The starting design was an 80-residue minibinder that laid two helices against its target, a peptidase C39-like domain-containing protein from an unclassified Okeania.

Target: MPTSTADNVKKNIPMPYLSQVDNKYEPYAACNITCAAMCLMNFGIKGDGSERQLEDQLFTRALAKGWNRFSPQGIKHLIESYGVSDRLNVNASLDHIYQSLDADRPVIIHGFFTSPGHIIVIKGYTEKGHFLVNDPYGELIANGWYYEVNNYDEPNRGENLIYSKWLIGAACGSWSAGEAKVFYSSINNSELTAINSLWIHSVGK

Starting design: MTDEEYREELLELLEEIVELPEEIRRRGKLDIELQLKARDVYHELKKAYWFIDEEDDETVEKLIERGEEFIEELEEILEE

Predicted structure:
Amino acid sequence: MPTSTADNVKKNIPMPYLSQVDNKYEPYAACNITCAAMCLMNFGIKGDGSERQLEDQLFTRALAKGWNRFSPQGIKHLIESYGVSDRLNVNASLDHIYQSLDADRPVIIHGFFTSPGHIIVIKGYTEKGHFLVNDPYGELIANGWYYEVNNYDEPNRGENLIYSKWLIGAACGSWSAGEAKVFYSSINNSELTAINSLWIHSVGK
Amino acid sequence: MTDEEYREELLELLEEIVELPEEIRRRGKLDIELQLKARDVYHELKKAYWFIDEEDDETVEKLIERGEEFIEELEEILEE
């Protein structure tokens, strides 16, 4: 019989992994486009051949339409232009994330994983509530709050990672990377449950 | 003011709310009450920044004033 410490996957929305660091356009500032592409591919959206990768096509579309990819509305417009729903909630809690995942809607979430901020996809969770994520930049090493970035030798470091609910709450419920790191070291269940300041896109049909 | 002018003011406040609490923490003066206030003020100003075209001027001006008052509080702590 497994021990009570085992933590099995409870929800996992399948989708391709895309790395932002191999994007044709602005590979170190394209997490927004790359996350949108992963979610769209989950719903069967493919590139039209105008670019080598779907995320490169999304970049040029956003530019051509005047949609600001750094804004939540710009990302929402871009996703919805492909016929996929984007429910934007800028006052979300962790429960809103679980509800979205239970409805087969992957979540795009903003957080201070990096100093300027960064966006990742949450695609599932474990029985203890920890999140399965695709991080287009690589893997955040919570001890020290730094990235092991995707590279030639490990191009998919950010694929199917487990980021704890504490890491997600701290990164996404803080106002800076410095504060996220401190919050992560001390966050308790009451503080985690009280977070209502998350910025999420619940993406689906 | 125009929405662009409001955005510029909000961005300046958001940058200060990132920078000043970090310095206050390095001096050992950032207590939990101040941390929670920084989170709340930052969240409200960030919403105003991204959704400026959906807010009336009076609401935005009150949020800017709240942000400015908080920054003054932080600066007073740093001057102690």

Binder helix 1 met target Trp175, Ser176, Glu179 and Val182. Helix 2 ran from target Trp175 to a patch around target Trp199, contacted by binder His43, Lys46, Lys47, Trp50 and Phe51. All structures and mutation effects here were computed, not measured.

## Mutant 1

E22K/K46G replaced Glu22, hydrogen-bonded to target Ser176, and Lys46, which bonded to target His110 and lay against Trp199. The predicted effect was strongly negative. No reliable binding pose emerged, perhaps because glycine removed contacts and loosened helix 2.

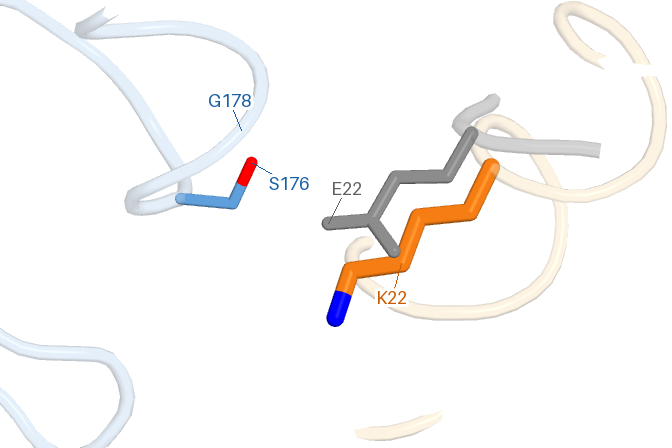
E22K near target Ser176 and Gly178, with the old side chain gray, the new one orange and target residues blue. Only one of the repeated predictions is pictured each time, with dashes for its possible hydrogen bonds; the text follows the consensus of the predictions, so the two can differ.

## Mutant 2

V18W/E54Y enlarged Val18, which rested on target Ser176, and Glu54, which grazed target Gln73. The mutant was predicted to bind far worse. Its placement was uncertain, possibly because the rings crowded the interface.

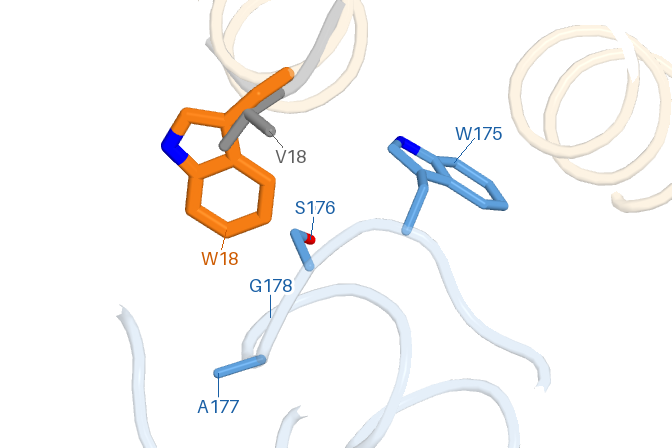
V18W overlaid on the earlier pose, near target Trp175 and Ser176.

## Mutant 3

R25S/R39S/K46S/F51M changed Arg25, salt-bridged to target Glu179; Arg39, on target Trp175 and Phe183; and Lys46 and Phe51, both on target Trp199. This was computed to be highly unfavorable. No convincing complex formed; the serines were probably too short to replace those contacts.

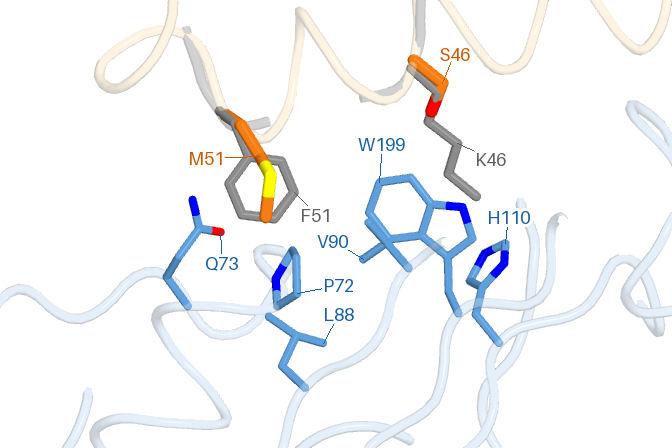
F51M/K46S overlaid on the earlier pose, near target Val90, His110 and Trp199.

## Mutant 4

E22M/K47R altered Glu22, the partner of target Ser176, and Lys47, which touched target Val90, Asn91 and Trp199. It was predicted to bind much more weakly. Without a dependable pose, contacts could not explain why.

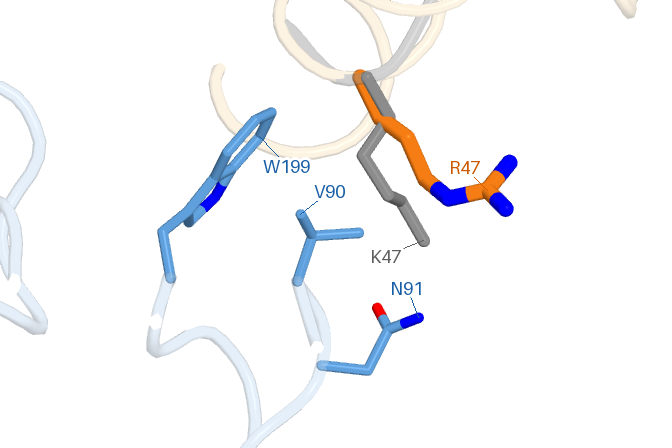
K47R overlaid on the earlier pose, near target Val90, Asn91 and Trp199.

## Mutant 5

I17W/E22H/R25V/R39I replaced residues with polar links to target Trp175, Ser176, Glu179 and Gly173, respectively, Ile17 through its backbone. A large negative effect was predicted. The binder found no clear position, perhaps because short branched residues could not match the arginines' reach.

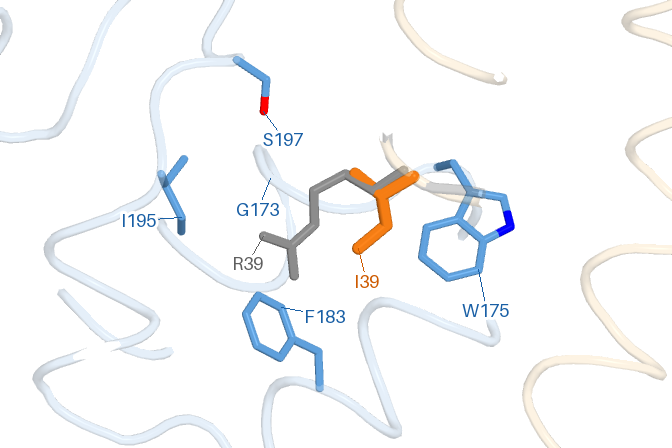
R39I overlaid on the earlier pose, near target Gly173, Trp175 and Phe183.

## Mutant 6

L30F/K47G changed loop residue Leu30, just reaching target Glu179, and Lys47, bonded to target Asn91. The pair was computed to be very unfavorable. The pose was unresolved, plausibly because glycine left target Val90 and Trp199 less covered.

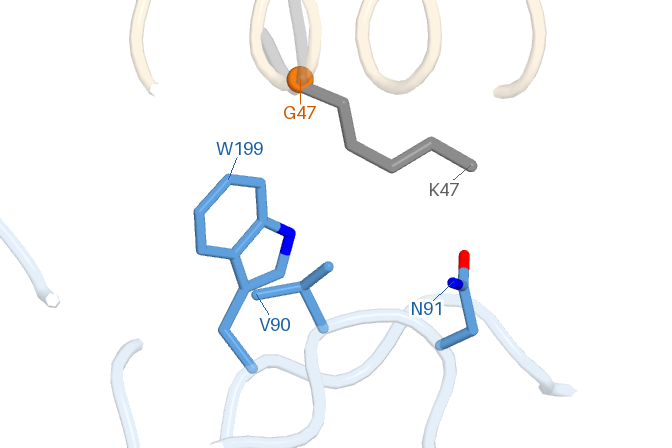
K47G overlaid on the earlier pose, near target Val90, Asn91 and Trp199.

## Mutant 7

R25Q/Y42L/K46G/F51Y altered Arg25, paired with target Glu179; Tyr42, on target Phe112 and Trp175; and two neighbors of target Trp199. The mutant was predicted to bind far worse. It could not be placed reliably, probably because both tryptophan patches were disturbed.

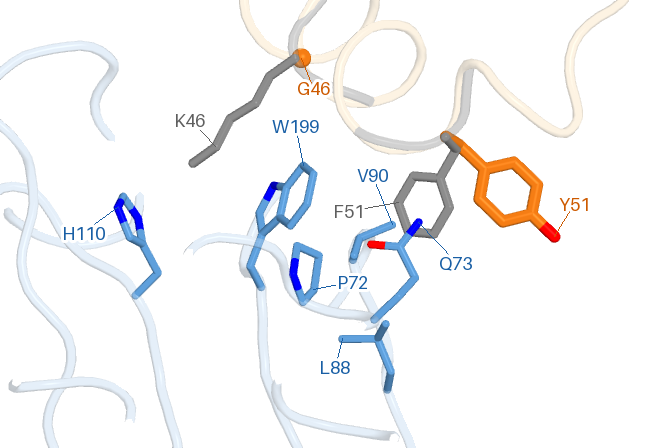
F51Y/K46G overlaid on the earlier pose, near target Val90, His110 and Trp199.

## Mutant 8

P21L/K46R replaced Pro21, which skimmed target Trp175 and Glu179, and Lys46, beside target His110 and Trp199. It was predicted to bind more tightly and became the best design so far.

Arg46 kept lysine's contacts, while Leu21, Val18 and Leu30 settled against target Trp175. The salt bridge to target Glu179 passed from binder Arg25 to Arg39. Better hydrophobic cover of Trp175 may explain the gain, though neither mutation was tested alone.

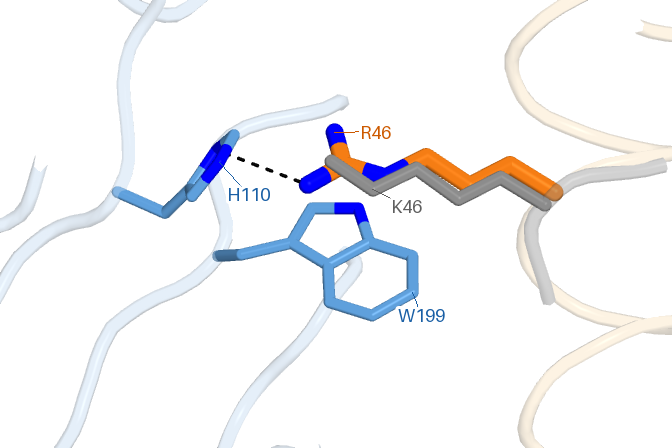
K46R with target His110 and Trp199.

## Mutant 9

L30Y/W50Y changed Leu30, on target Trp175, and Trp50, on target Phe70, Ser71, Pro72 and Trp199. The predicted effect was neutral, and neither was kept. Tyr30 hydrogen-bonded to target Trp175 and Glu179, but Tyr50 lost target Phe70, and binder Ala38 and Arg39 came off Trp175. Gains and losses may have cancelled.

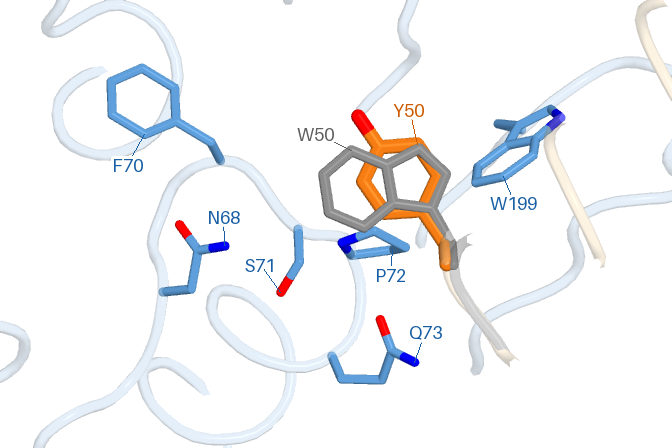
W50Y with target Phe70, Ser71, Pro72 and Trp199.

## Mutant 10

Q35H/R39K replaced Gln35, now only brushing target Trp175 and Glu179, and Arg39, salt-bridged to that glutamate. The mutant was predicted to bind about equally well and was set aside. Both new residues met target Trp175 and Phe183; His35 bonded to target Glu179 and Lys39 to the target's Gly173 backbone, perhaps offsetting the lost bridge.

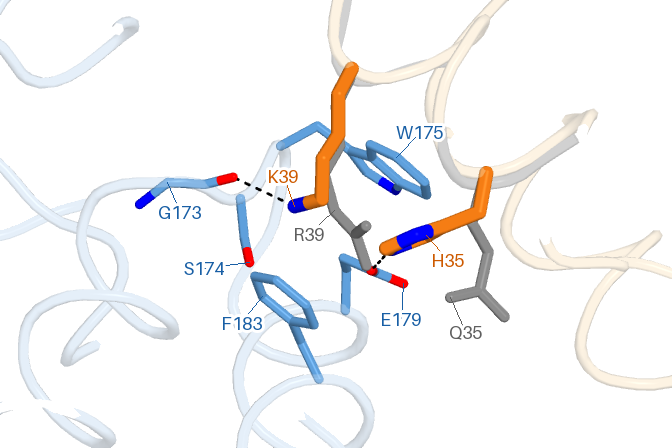
R39K/Q35H with target Gly173, Trp175, Glu179 and Phe183.

## Mutant 11

L30Y/Q35F/R39S/R46T changed three residues around target Trp175, plus Arg46, bonded to target His110. The set was computed to be strongly unfavorable. No trustworthy pose remained. Since Tyr30 had been tolerated, losing the arginines is a likelier cause.

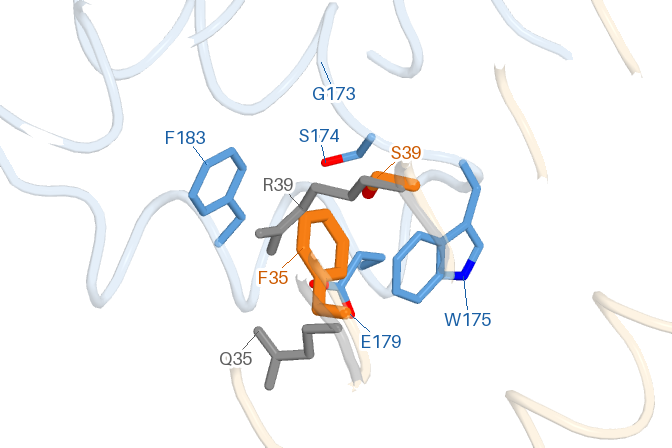
R39S/Q35F overlaid on the earlier pose, near target Trp175, Glu179 and Phe183.

## Mutant 12

H43T/R46D replaced His43, hydrogen-bonded to target Val90 and Asn91, and Arg46, bonded to target His110. It was predicted to bind far more weakly. The complex was poorly defined, and the shorter side chains probably could not reach these partners.

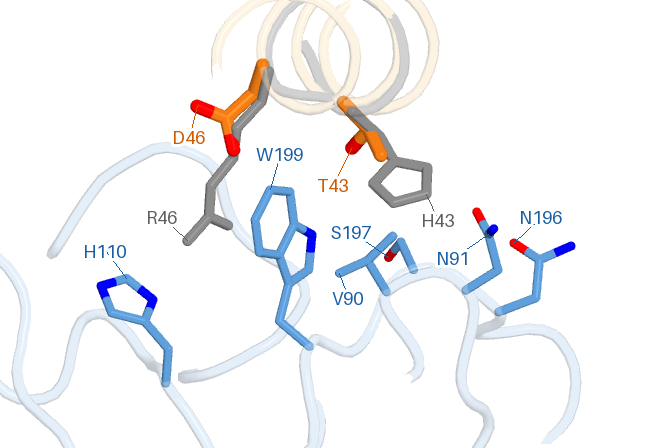
H43T/R46D overlaid on the earlier pose, near target Asn91, His110 and Trp199.

## Mutant 13

Q35A/Y42F trimmed Gln35, at the fringe of target Trp175 and Glu179, and Tyr42, which lay on that tryptophan. The predicted effect was positive, making this the best design so far. Ala35 packed against target Trp175, and Phe42 against both it and target Phe112. Shedding polar groups plausibly suited this aromatic patch.

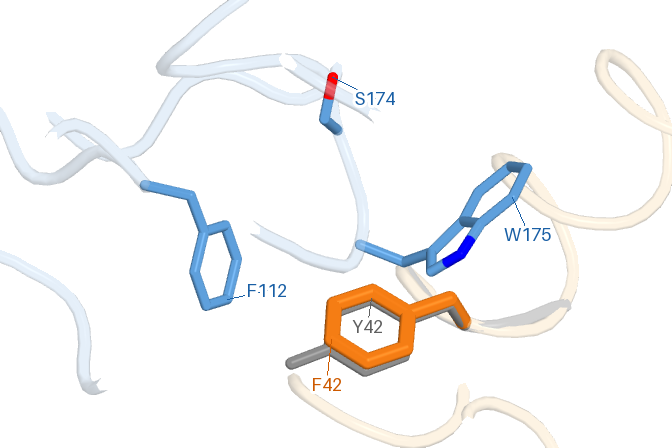
Y42F with target Phe112, Ser174 and Trp175.

## Mutant 14

F42D/R46N/W50Q/F51G replaced Phe42, on target Phe112 and Trp175, and three residues covering target Trp199. This was computed to be highly unfavorable. No credible pose was found, likely because removing three rings stripped away much of the nonpolar interface.

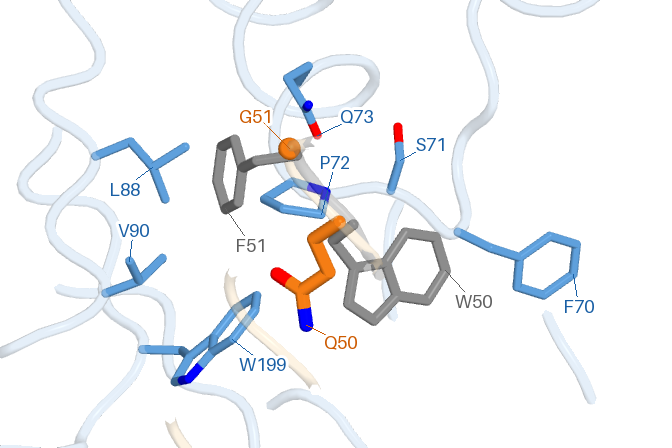
W50Q/F51G overlaid on the earlier pose, near target Pro72, Leu88 and Trp199.

## Mutant 15

E22D/R25L/E33K/A38G changed Glu22, by now scarcely touching target Ser176; Arg25, against target Glu179; Glu33, without a steady contact; and Ala38, on target Trp175. The mutant was predicted to bind better, and all four were carried forward.

Asp22 hydrogen-bonded to target Trp175 and Ser176, and Leu25 rested on target Glu179 and Val182. Binder Lys33 and Gly38 made little or no contact, so the short acid and the leucine are the likelier contributors.

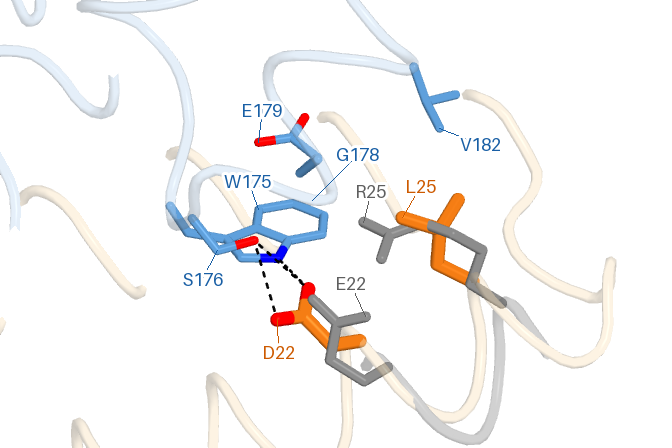
R25L/E22D with target Trp175, Ser176, Glu179 and Val182.

## Mutant 16

R39S/H43Q/K47V/D53S altered Arg39, bridged to target Glu179; His43 and Lys47, both bonded to target Asn91; and Asp53, which had no lasting partner. The predicted effect was negative.

Gln43 preserved histidine's hydrogen bonds, but Ser39 lost the bridge, Val47 reached only target Trp199, and binder Arg46 lost its bond to target His110. Shortening the two basic residues probably did the damage.

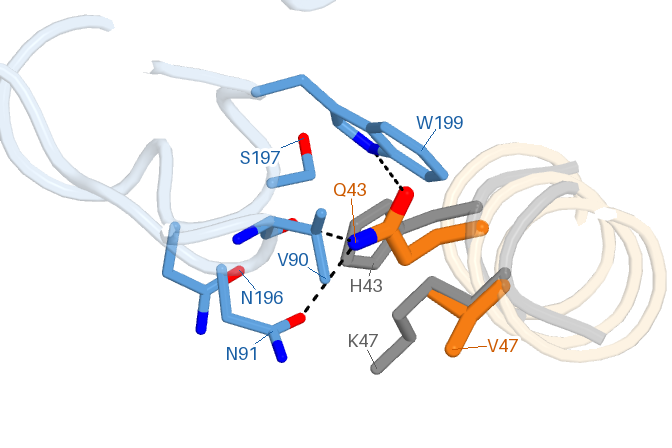
H43Q/K47V with target Val90, Asn91, Ser197 and Trp199.

## Mutant 17

D22E/L25R/I32S/F42Y replaced Asp22, bonded to target Trp175 and Ser176; Leu25, on target Glu179 and Val182; Ile32, grazing target Glu191; and Phe42, on target Phe112 and Trp175. It was predicted to bind more weakly.

Glu22 kept both bonds and Arg25 bridged to target Glu179, but Tyr42 lost target Phe112 and Ser32 made no steady contact. Lost packing may have outweighed the added salt bridge.

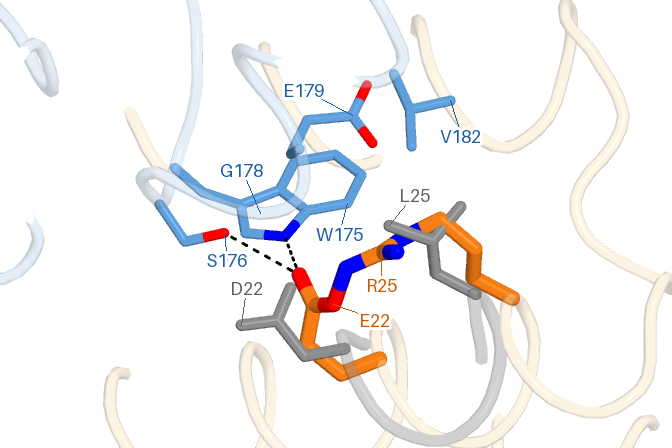
L25R/D22E with target Trp175, Ser176, Glu179 and Val182.

## Mutant 18

L21P/L25R/F42Y/R46K reverted Leu21 and Phe42, both on target Trp175; Leu25, on target Val182; and Arg46, bonded to target His110. The predicted effect was large and negative.

Pro21, Tyr42 and Lys46 kept their predecessors' partners, but binder Val18 left target Trp175 and binder Asp22 traded its hydrogen bonds for a salt bridge to target Lys181. That lysine also lay close to the like-charged binder Arg25. A shifted helix 1 and charge repulsion may both have contributed.

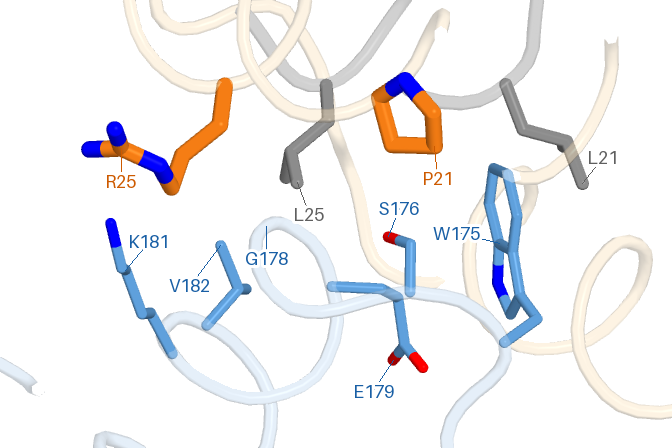
L25R/L21P with target Trp175, Ser176, Lys181 and Val182.

## The final design

Mutant 15 was the best overall, carrying P21L/E22D/R25L/E33K/Q35A/A38G/Y42F/K46R. It was predicted to bind far better than the starting design, with a confidently modelled interface.

Final design: MTDEEYREELLELLEEIVELLDEILRRGKLDIKLALKGRDVFHELRKAYWFIDEEDDETVEKLIERGEEFIEELEEILEE

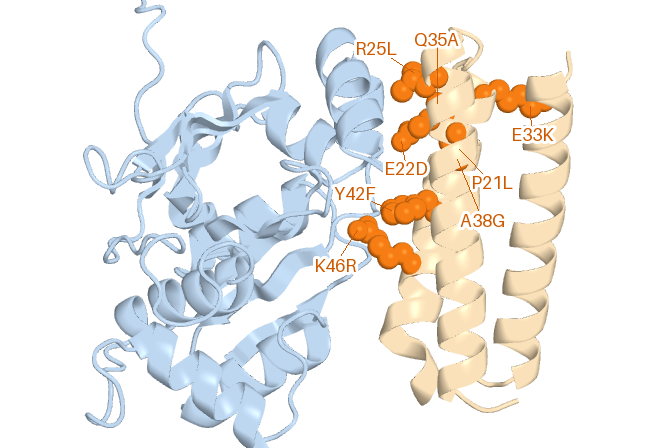
The final complex, with the target pale blue, the binder pale orange and side chains that differ from the start as orange spheres.

## What this target wants

The predictions favored covering two target tryptophans. Around Trp175, they preferred nonpolar binder residues (Val18, Leu21, Leu30 and Phe42), with Asp22 supplying hydrogen bonds. Nearby, binder Leu25 covered target Val182, and binder position 39 suited a long basic residue, arginine or lysine.

Around target Trp199, they favored a hydrogen-bonding binder His43, a long cation at 46, lysine at 47, and aromatics at 50 and 51. Tyrosine was tolerated at binder positions 30 and 50 when introduced together.

They disfavored shortening binder positions 39, 46 or 47 to small residues, stripping the aromatics from helix 2, and returning arginine to position 25. Because mutations always came in groups, each single-position preference remains an inference.